The target is a type II toxin-antitoxin system mRNA interferase toxin of the RelE/StbE family, from Bacteria; toxins of this kind cut messenger RNA and are held in check by a partner antitoxin. The structures and binding effects described here are all computed predictions, not measurements.

Target sequence: MEFFPEAISDLKKVEKSVALRVLNKLKWISENFSEITPESLTGKLKGLFKLRVGNWRVIYSVDRKKKVIKIYMVAHRSKIYKF
Starting binder sequence: QFYGLGISEEEFEKLASEASKLIEEVENAEDIEEAKKEKQAELMSFFLKFLLIIIALQDKREELEEEGEELEEEEEEAFEISEEMAARLLKLLQ

Predicted structure:
Amino acid sequence: MEFFPEAISDLKKVEKSVALRVLNKLKWISENFSEITPESLTGKLKGLFKLRVGNWRVIYSVDRKKKVIKIYMVAHRSKIYKF
Amino acid sequence: QFYGLGISEEEFEKLASEASKLIEEVENAEDIEEAKKEKQAELMSFFLKFLLIIIALQDKREELEEEGEELEEEEEEAFEISEEMAARLLKLLQ
Repeated sequence: MEFFPEAISDLKKVEKSVALRVLNKLKWISENFSEITPESLTGKLKGLFKLRVGNWRVIYSVDRKKKVIKIYMVAHRSKIYKF
Repeated sequence: QFYGLGISEEEFEKLASEASKLIEEVENAEDIEEAKKEKQAELMSFFLKFLLIIIALQDKREELEEEGEELEEEEEEAFEISEEMAARLLKLLQ
């Protein structure tokens, strides 16, 4: 698994129990990707997938040639974006 | 507020305009690969902002569907713009 810097920062900000649940599910996806049908983030934005963990959303992509998943961010579903 | 996101329509339009300007600057650069490297952090910052908007609007759509309702037309437009921007930014981040 490869994490972009923002995803690492996101995981450090969440409760340890949430971070462990996210990491365990991502590990399982990494080990079993060929056997699952991942949820696309949107039908039009191909190559990005969404993992749901309680009220959290994890956005990732898959490099099938390198057999690695890349994690872009971990966000709470009700996060308010402010400038 | 706009989209239930804590962001105004004006703030979204400014975000989209600023992202479009950066994308065009990079795409029109004399050395595109150098521009992509130089602007990597800014490109990623915009990409993640549009991903947050996409996630928020998806969750709102799901909640509204439970009530038999739909996103407002302006919110559907913002979703589509956010998808387009995210796709363009992702291409440049590769």

The site on the target combines a greasy surface with a basic one. Leu41, Leu45, Leu48, Ile59, Tyr72 and Met73 supply most of the nonpolar area, with Phe4 and Glu6 at one edge and Ile80, Tyr81 and Phe83 near the target's C-terminus. Lys44, Lys50, Arg52, Arg57 and Arg77 supply positive charge. The binder is a 94-residue minibinder that lays its long second helix across this surface, flanked by an N-terminal loop and a third helix. Each mutant below is compared with the incumbent, the best design so far.

The first mutant combines Y3K in the binder's N-terminal loop with L51V and D59E in helix 2. Together they appear, in the model, to improve binding to the target. Residue 3 has no lasting contact with the target before or after. Leu51 sits against the target's Ile59 and Met73, and Val51 keeps both while adding Leu41. Asp59 pairs with Arg57; Glu59 pairs with both Arg57 and Arg77, perhaps because its side chain is longer. The gain belongs to the trio, which becomes the incumbent.

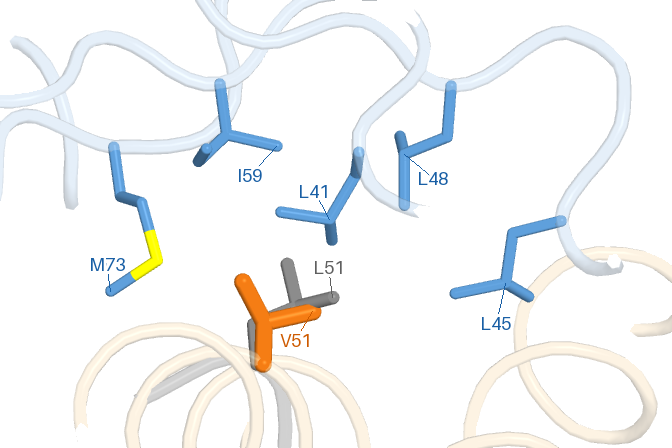
L51V in the binder, with the old side chain gray, the new one orange, and the target's Leu41, Leu45, Leu48, Ile59 and Met73 blue. Only one of the repeated predictions is pictured each time, with dashes for its possible hydrogen bonds; the description keeps to bonds found in a majority of the models.

Next come L5V and I7V in the N-terminal loop and I54Q in helix 2. It is the L5V/I7V/I54Q mutant whose binding is modelled here, and that binding is predicted to be weaker than the incumbent's. The valines still reach the target, at Tyr81 and Phe83. Ile54 rests on Leu41, whereas Gln54 hydrogen-bonds to Thr42 and lies against Leu45. Val51 also loses Leu41 and Met73, and Gln58 loses its hydrogen bond to the backbone of Leu41. A polar side chain in a greasy setting may be part of the cost, but the three replacements are not separated. The incumbent stays.

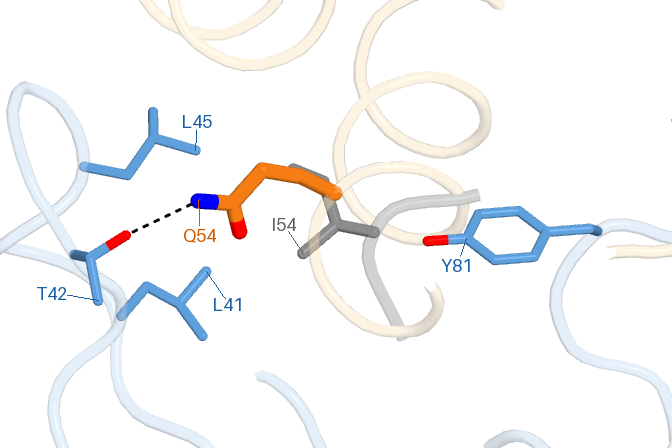
I54Q in the binder, with the target's Leu41, Thr42, Leu45 and Tyr81.

Three more helix 2 replacements follow: K49G, A56G and E59D. The mutant is predicted to show weaker binding than the incumbent. Lys49 lies along the target's Phe83, a contact that Gly49 gives up. Ala56 sits on Ile80, which Gly56 only grazes. Asp59 retains the salt bridges to Arg57 and Arg77 but packs less closely on Arg77. Two glycines remove side-chain contact and may also loosen the helix, though the shared result cannot be assigned to either. The incumbent is unchanged.

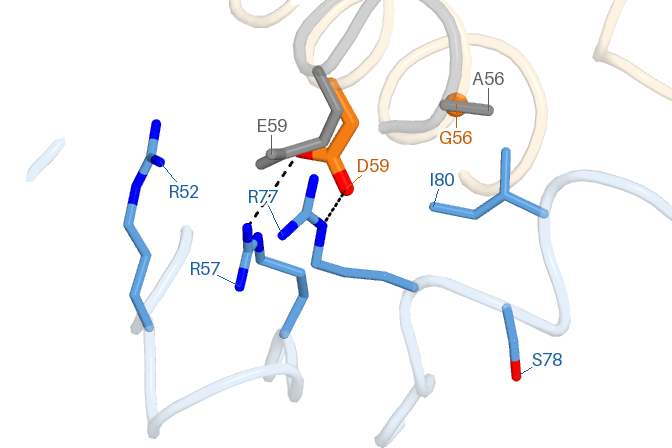
E59D and A56G in the binder, with the target's Arg52, Arg57, Arg77, Ser78 and Ile80.

The next mutant carries F47R and E63H in helix 2 and E83L in helix 3. It appears, in the model, to impair binding to the target severely. In the incumbent, Phe47 covers the target's Leu48 and Tyr72, Glu63 lies only at the fringe of Arg77, and Glu83 hydrogen-bonds to Thr42 and forms a salt bridge with Lys44. The mutant's placement is too uncertain for new contacts to be read. Losing an aromatic ring and two acids beside a basic surface is a plausible cause, but a joint one. The incumbent remains in place.

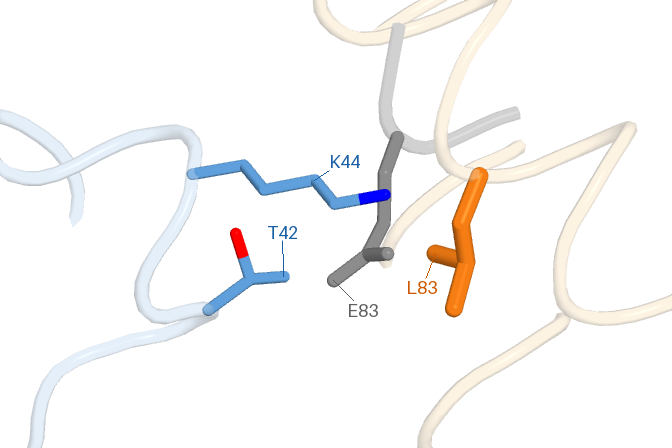
E83L in the binder, with the target's Thr42 and Lys44.

E59G, in helix 2, is a single replacement. It is the E59G mutant whose binding is modelled here, and that binding is predicted to be about on par with the incumbent's. Glu59 pairs with the target's Arg57 and Arg77; Gly59 has no lasting contact. The salt bridges may therefore add little net benefit, since charged groups must give up water to pair. The incumbent is kept.

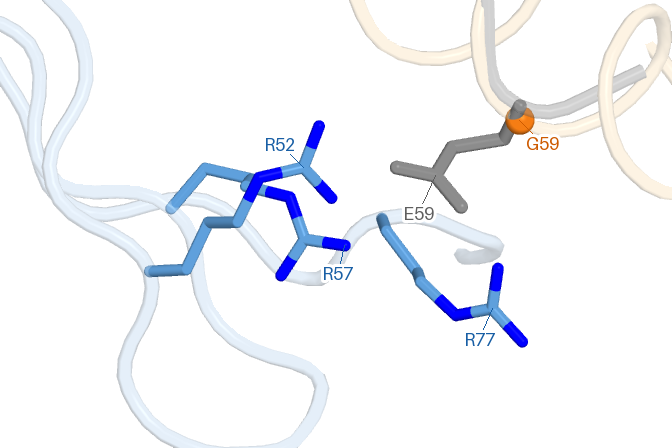
E59G in the binder, with the target's Arg52, Arg57 and Arg77.

L48I changes the shape of a nonpolar side chain in the middle of helix 2. The mutant is expected to show binding about on par with the incumbent. Leu48 touches the target's Glu6, Tyr72 and Met73; Ile48 keeps Glu6 and Met73 but loses Tyr72, while the binder's Met44 gains Glu6. The two side chains are equally greasy and similar in size, which may be why little changes. The incumbent holds.

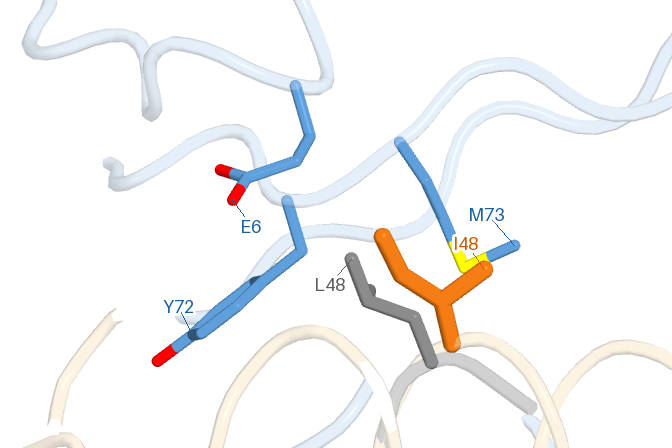
L48I in the binder, with the target's Glu6, Tyr72 and Met73.

K49Y and Q58W in helix 2 are now joined by L90V in helix 3. Together they appear, in the model, to impair binding to the target severely. Tyr49 keeps the contact with Phe83 that Lys49 makes. Gln58 hydrogen-bonds through its side chain to the backbone of Leu41 and also to Lys50; Trp58 has neither bond and lies on Thr42 instead. Val90 touches Tyr72 in place of Leu48. The binder's Glu59 and Ala86 lose packing on Arg77 and Leu45, while Ile55 gains Leu41. The lost hydrogen bonds may matter, but the trio is not separated. The incumbent stands.

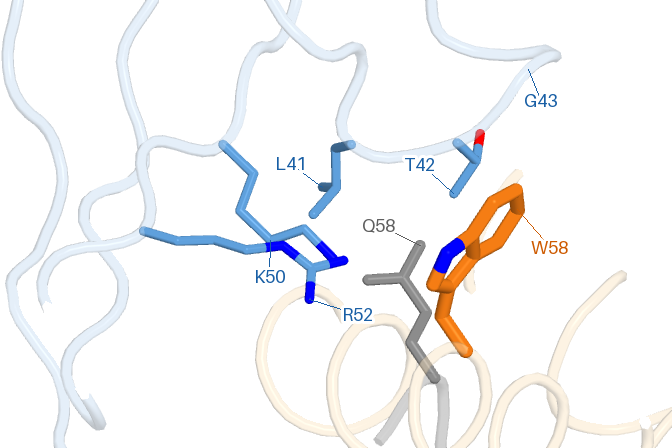
Q58W in the binder, with the target's Leu41, Thr42, Gly43, Lys50 and Arg52.

The next mutant has E59A in helix 2 with E83K and L90M in helix 3. It is the E59A/E83K/L90M mutant whose binding is modelled here, and that binding is predicted to be much weaker than the incumbent's. Before the change, Glu59 pairs with Arg57 and Arg77, Glu83 engages Thr42 and Lys44, and Leu90 rests on Leu48. Afterwards the pose is too unsure to interpret. E83K sets a positive charge near the target's Lys44, so repulsion is a reasonable suspect, though not an isolated one. The incumbent does not change.

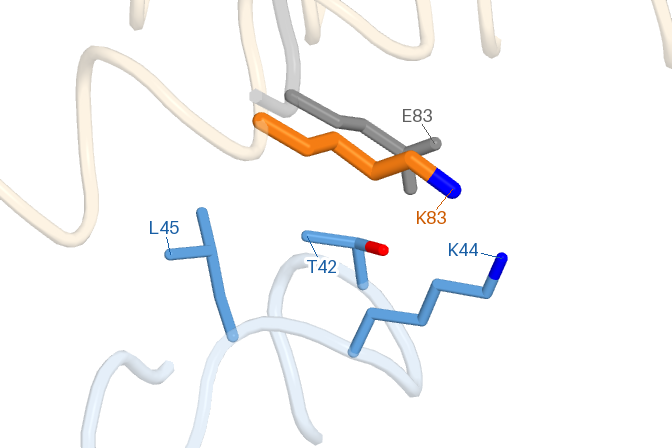
E83K in the binder, with the target's Thr42, Lys44 and Leu45.

L90F acts alone, near the end of helix 3. The mutant is predicted to show stronger binding than the incumbent. Leu90 touches only the target's Leu48, whereas Phe90 spreads over Gly47, Leu48, Ser61 and Tyr72. The larger aromatic ring probably helps by covering more of this surface. As the only replacement made, it earns the credit, and the L90F mutant becomes the incumbent.

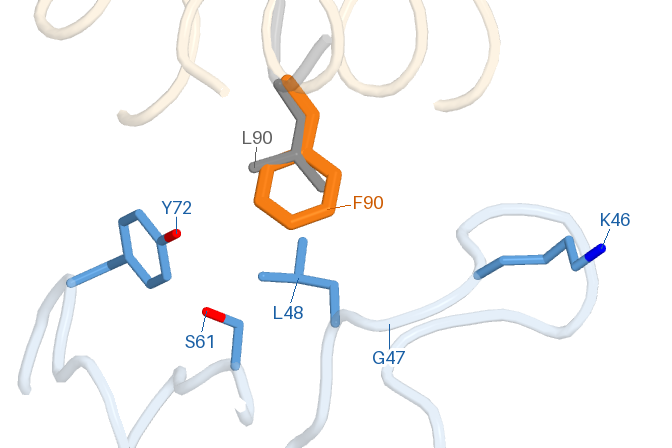
L90F in the binder, with the target's Lys46, Gly47, Leu48, Ser61 and Tyr72.

E59Y in helix 2, E83W in helix 3 and Q94V in the C-terminal loop are tried together. They appear, in the model, to impair binding to the target severely. Glu59 and Glu83 begin with their salt bridges to Arg57 and Arg77 and to Lys44, while Gln94 only brushes Tyr72. No reliable pose emerges for the mutant, so its contacts stay unknown. Two acids facing basic residues are lost at once, which may contribute. The incumbent carries on.

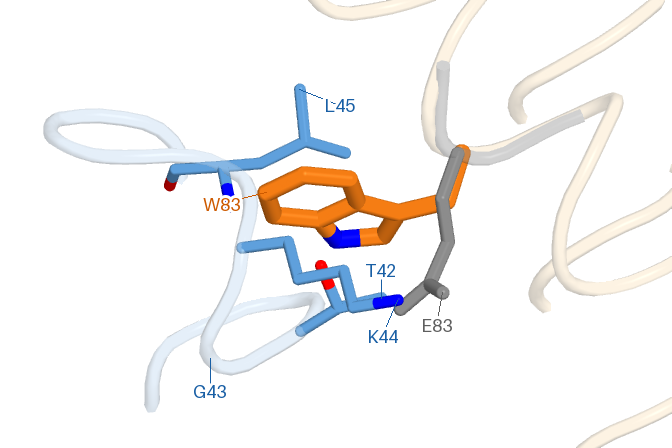
E83W in the binder, laid onto the earlier design's pose, with the target's Thr42, Gly43, Lys44 and Leu45.

I55L tests another nonpolar swap in helix 2. It is the I55L mutant whose binding is modelled here, and that binding is predicted to be about on par with the incumbent's. Ile55 sits on the target's Ile59; Leu55 keeps that contact and adds Leu41 and Ile80. The contacts alone do not explain why the additions bring no gain. The incumbent is retained.

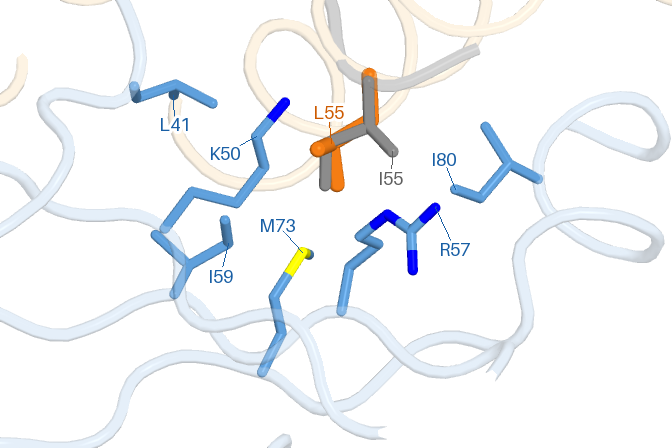
I55L in the binder, with the target's Leu41, Lys50, Arg57, Ile59, Met73 and Ile80.

I7M lies in the N-terminal loop. The mutant is expected to show binding about on par with the incumbent. Ile7 and Met7 both rest on the target's Phe83, and both are nonpolar, so the exchange probably preserves what this position offers. The incumbent stays.

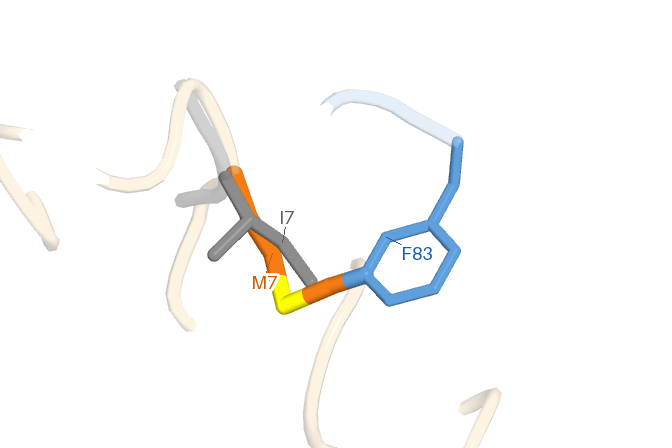
I7M in the binder, with the target's Phe83.

E62D shortens an acid in helix 2. It appears, in the model, to have almost no effect on binding to the target. Glu62 forms a salt bridge with the target's Arg52, but Asp62 has no lasting contact, perhaps because it is shorter. The binder's Ile55 gains packing on Arg57. This single salt bridge seems dispensable. The incumbent is unchanged.

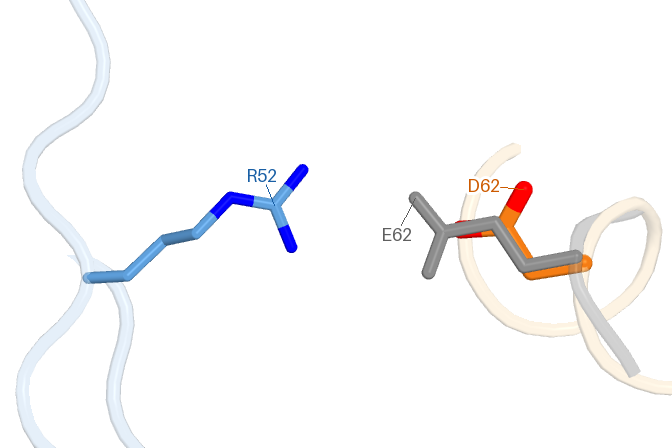
E62D in the binder, with the target's Arg52.

L5I returns to the N-terminal loop. It is the L5I mutant whose binding is modelled here, and that binding is predicted to be about on par with the incumbent's. Leu5 lies on the target's Tyr81, while Ile5 makes only slight contact with Ile80; the binder's Ile55 gains Arg57. The contact at position 5 may simply be too peripheral to count for much. The incumbent remains.

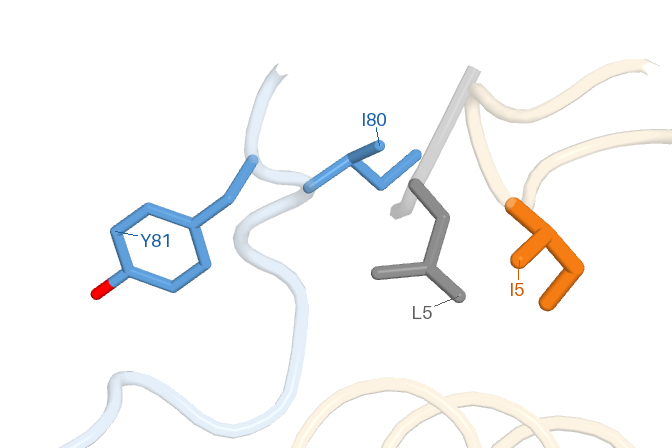
L5I in the binder, with the target's Ile80 and Tyr81.

L5Q puts a polar side chain at the same place. The mutant is expected to show binding about on par with the incumbent. Gln5 has only glancing contact with the target's Ile80 and Tyr81. Elsewhere in the binder, Ile53 gains Tyr81, Ile55 gains Arg57 and Leu57 gains Phe83. An edge position that is largely exposed could accept either polarity. The incumbent is kept.

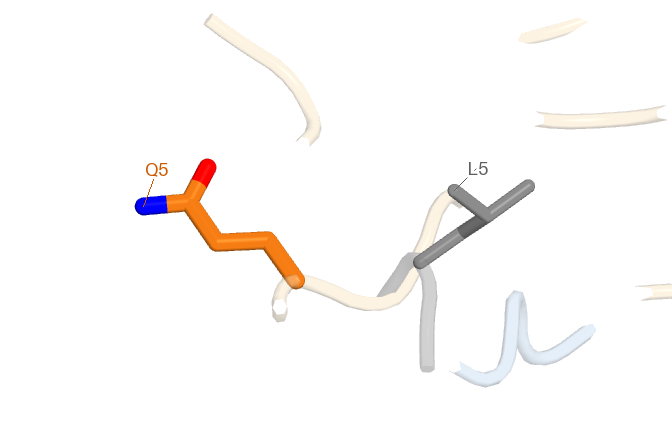
L5Q in the binder, with the old binder laid onto the new pose and no target residue close enough to be drawn.

G4Y in the N-terminal loop is combined with L52P and E59D in helix 2. Together they appear, in the model, to have almost no effect on binding to the target. Neither Gly4 nor Tyr4 has a lasting contact. Leu52 touches the target's Met73 and Tyr81; Pro52 keeps only Met73. Asp59 preserves the contacts of Glu59 with Arg57 and Arg77. The binder's Leu5 gains Ile80 and Ile55 gains Arg57 and Arg77, while Ile53 loses Phe83. Proline usually disrupts helices, and the contacts do not explain why it is tolerated here. The incumbent holds.

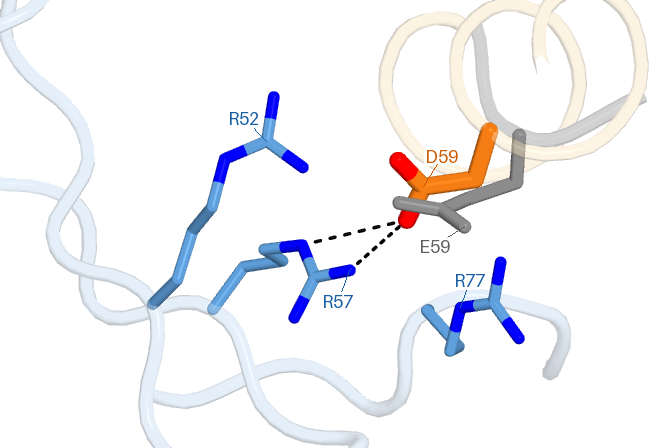
E59D in the binder, with the target's Arg52, Arg57 and Arg77.

E59N in helix 2 joins F79L and A87I in helix 3. It is the E59N/F79L/A87I mutant whose binding is modelled here, and that binding is predicted to be about on par with the incumbent's. Asn59 lacks the charge for salt bridges but still lies on the target's Arg77. Phe79 grazes Thr42, and Leu79 has no lasting contact. Ile87 adds Lys44 to the Leu45 contact of Ala87, while Ala86 loses Leu45. The binder's Leu52 gains Lys82, and Ile55 gains Arg57 and Arg77. Small gains and losses may offset one another. The incumbent stands.

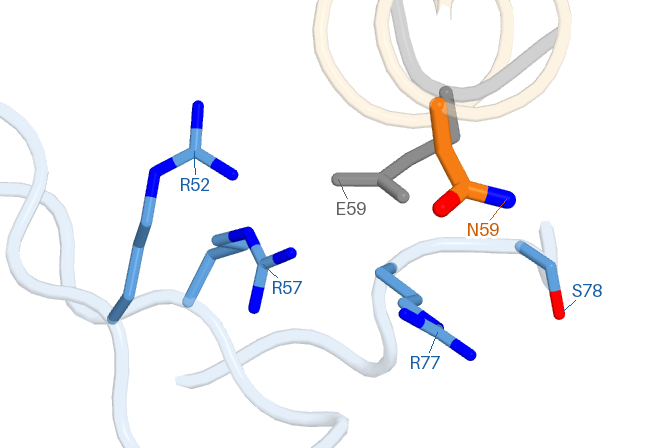
E59N in the binder, with the target's Arg52, Arg57, Arg77 and Ser78.

G4Y is now made alone. The mutant is expected to show binding about on par with the incumbent. Neither Gly4 nor Tyr4, in the N-terminal loop, has a lasting contact with the target, which probably explains the indifference. The incumbent does not change.

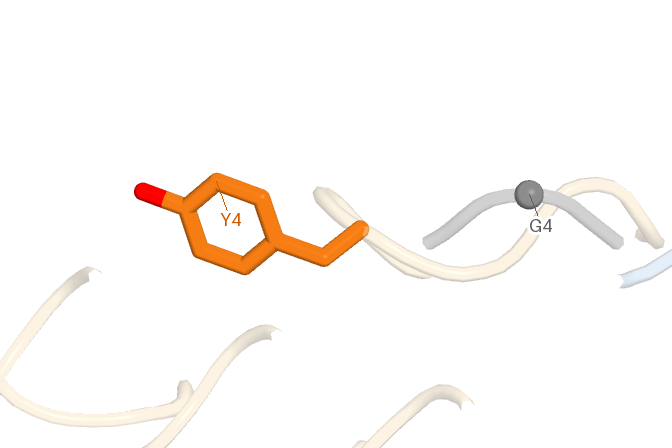
G4Y in the binder, with the old binder laid onto the new pose and no target residue close enough to be drawn.

V51L restores the original leucine in helix 2. It appears, in the model, to have almost no effect on binding to the target. Val51 touches the target's Leu41, Ile59 and Met73, while Leu51 keeps only Met73. Both side chains are nonpolar, which may be what matters most here. The result also cautions against crediting L51V for the first trio's gain. The incumbent stays.

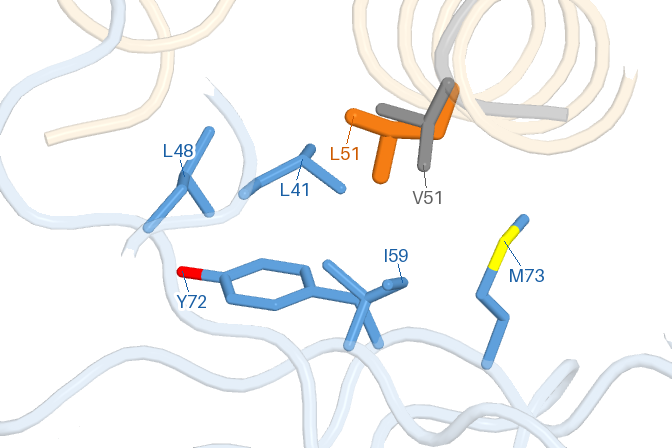
V51L in the binder, with the target's Leu41, Leu48, Ile59, Tyr72 and Met73.

The overall best design is therefore the starting binder with Y3K, L51V, D59E and L90F, and it is predicted to bind better than the start.

Final binder sequence: QFKGLGISEEEFEKLASEASKLIEEVENAEDIEEAKKEKQAELMSFFLKFVLIIIALQEKREELEEEGEELEEEEEEAFEISEEMAARLFKLLQ

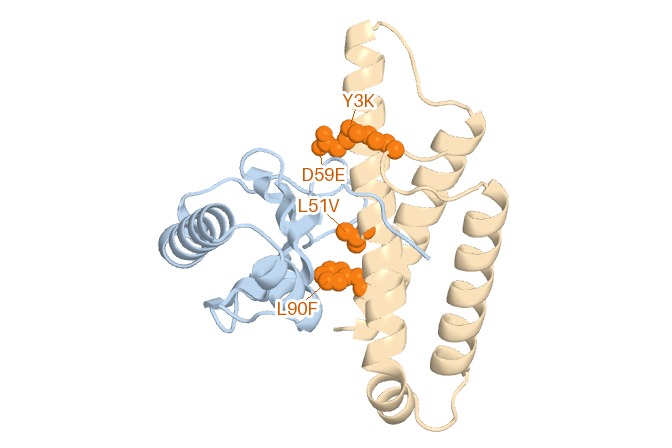
The whole final complex, with the target pale blue, the binder pale orange, and the side chains that differ from the start shown as orange spheres.

What this target wants from a binder, as far as the predictions show, is a nonpolar helix face across Leu41, Leu48, Ile59, Tyr72 and Met73. Binder positions 47, 48, 51, 52, 54 and 55 supply it. Leucine and isoleucine are interchangeable at 48 and 55, as are valine and leucine at 51, so greasy character seems to matter more than exact shape. Arginine at 47 and glutamine at 54 both appear in mutants predicted to be weaker, though never alone, and are best avoided.

Position 90 gives the clearest lesson: the predictions favor a phenylalanine there, broad enough to cover Gly47, Leu48, Ser61 and Tyr72. At position 83 they favor keeping glutamate beside Thr42 and Lys44. Leucine, lysine and tryptophan there all coincide with much weaker predicted binding, always alongside other replacements. Keeping glutamine at 58, with its hydrogen bonds to Leu41 and Lys50, and lysine at 49, against Phe83, is prudent for the same qualified reason.

Acids suit the target's arginines, yet not every salt bridge pays. In the predictions, position 59 tolerates glycine, and position 62 tolerates aspartate without its contact to Arg52. The N-terminal loop is also forgiving: single changes at 4, 5 and 7 scarcely matter. The predictions favor spending design effort on the nonpolar helix face, position 90 and the acid at 83 before polishing the edges.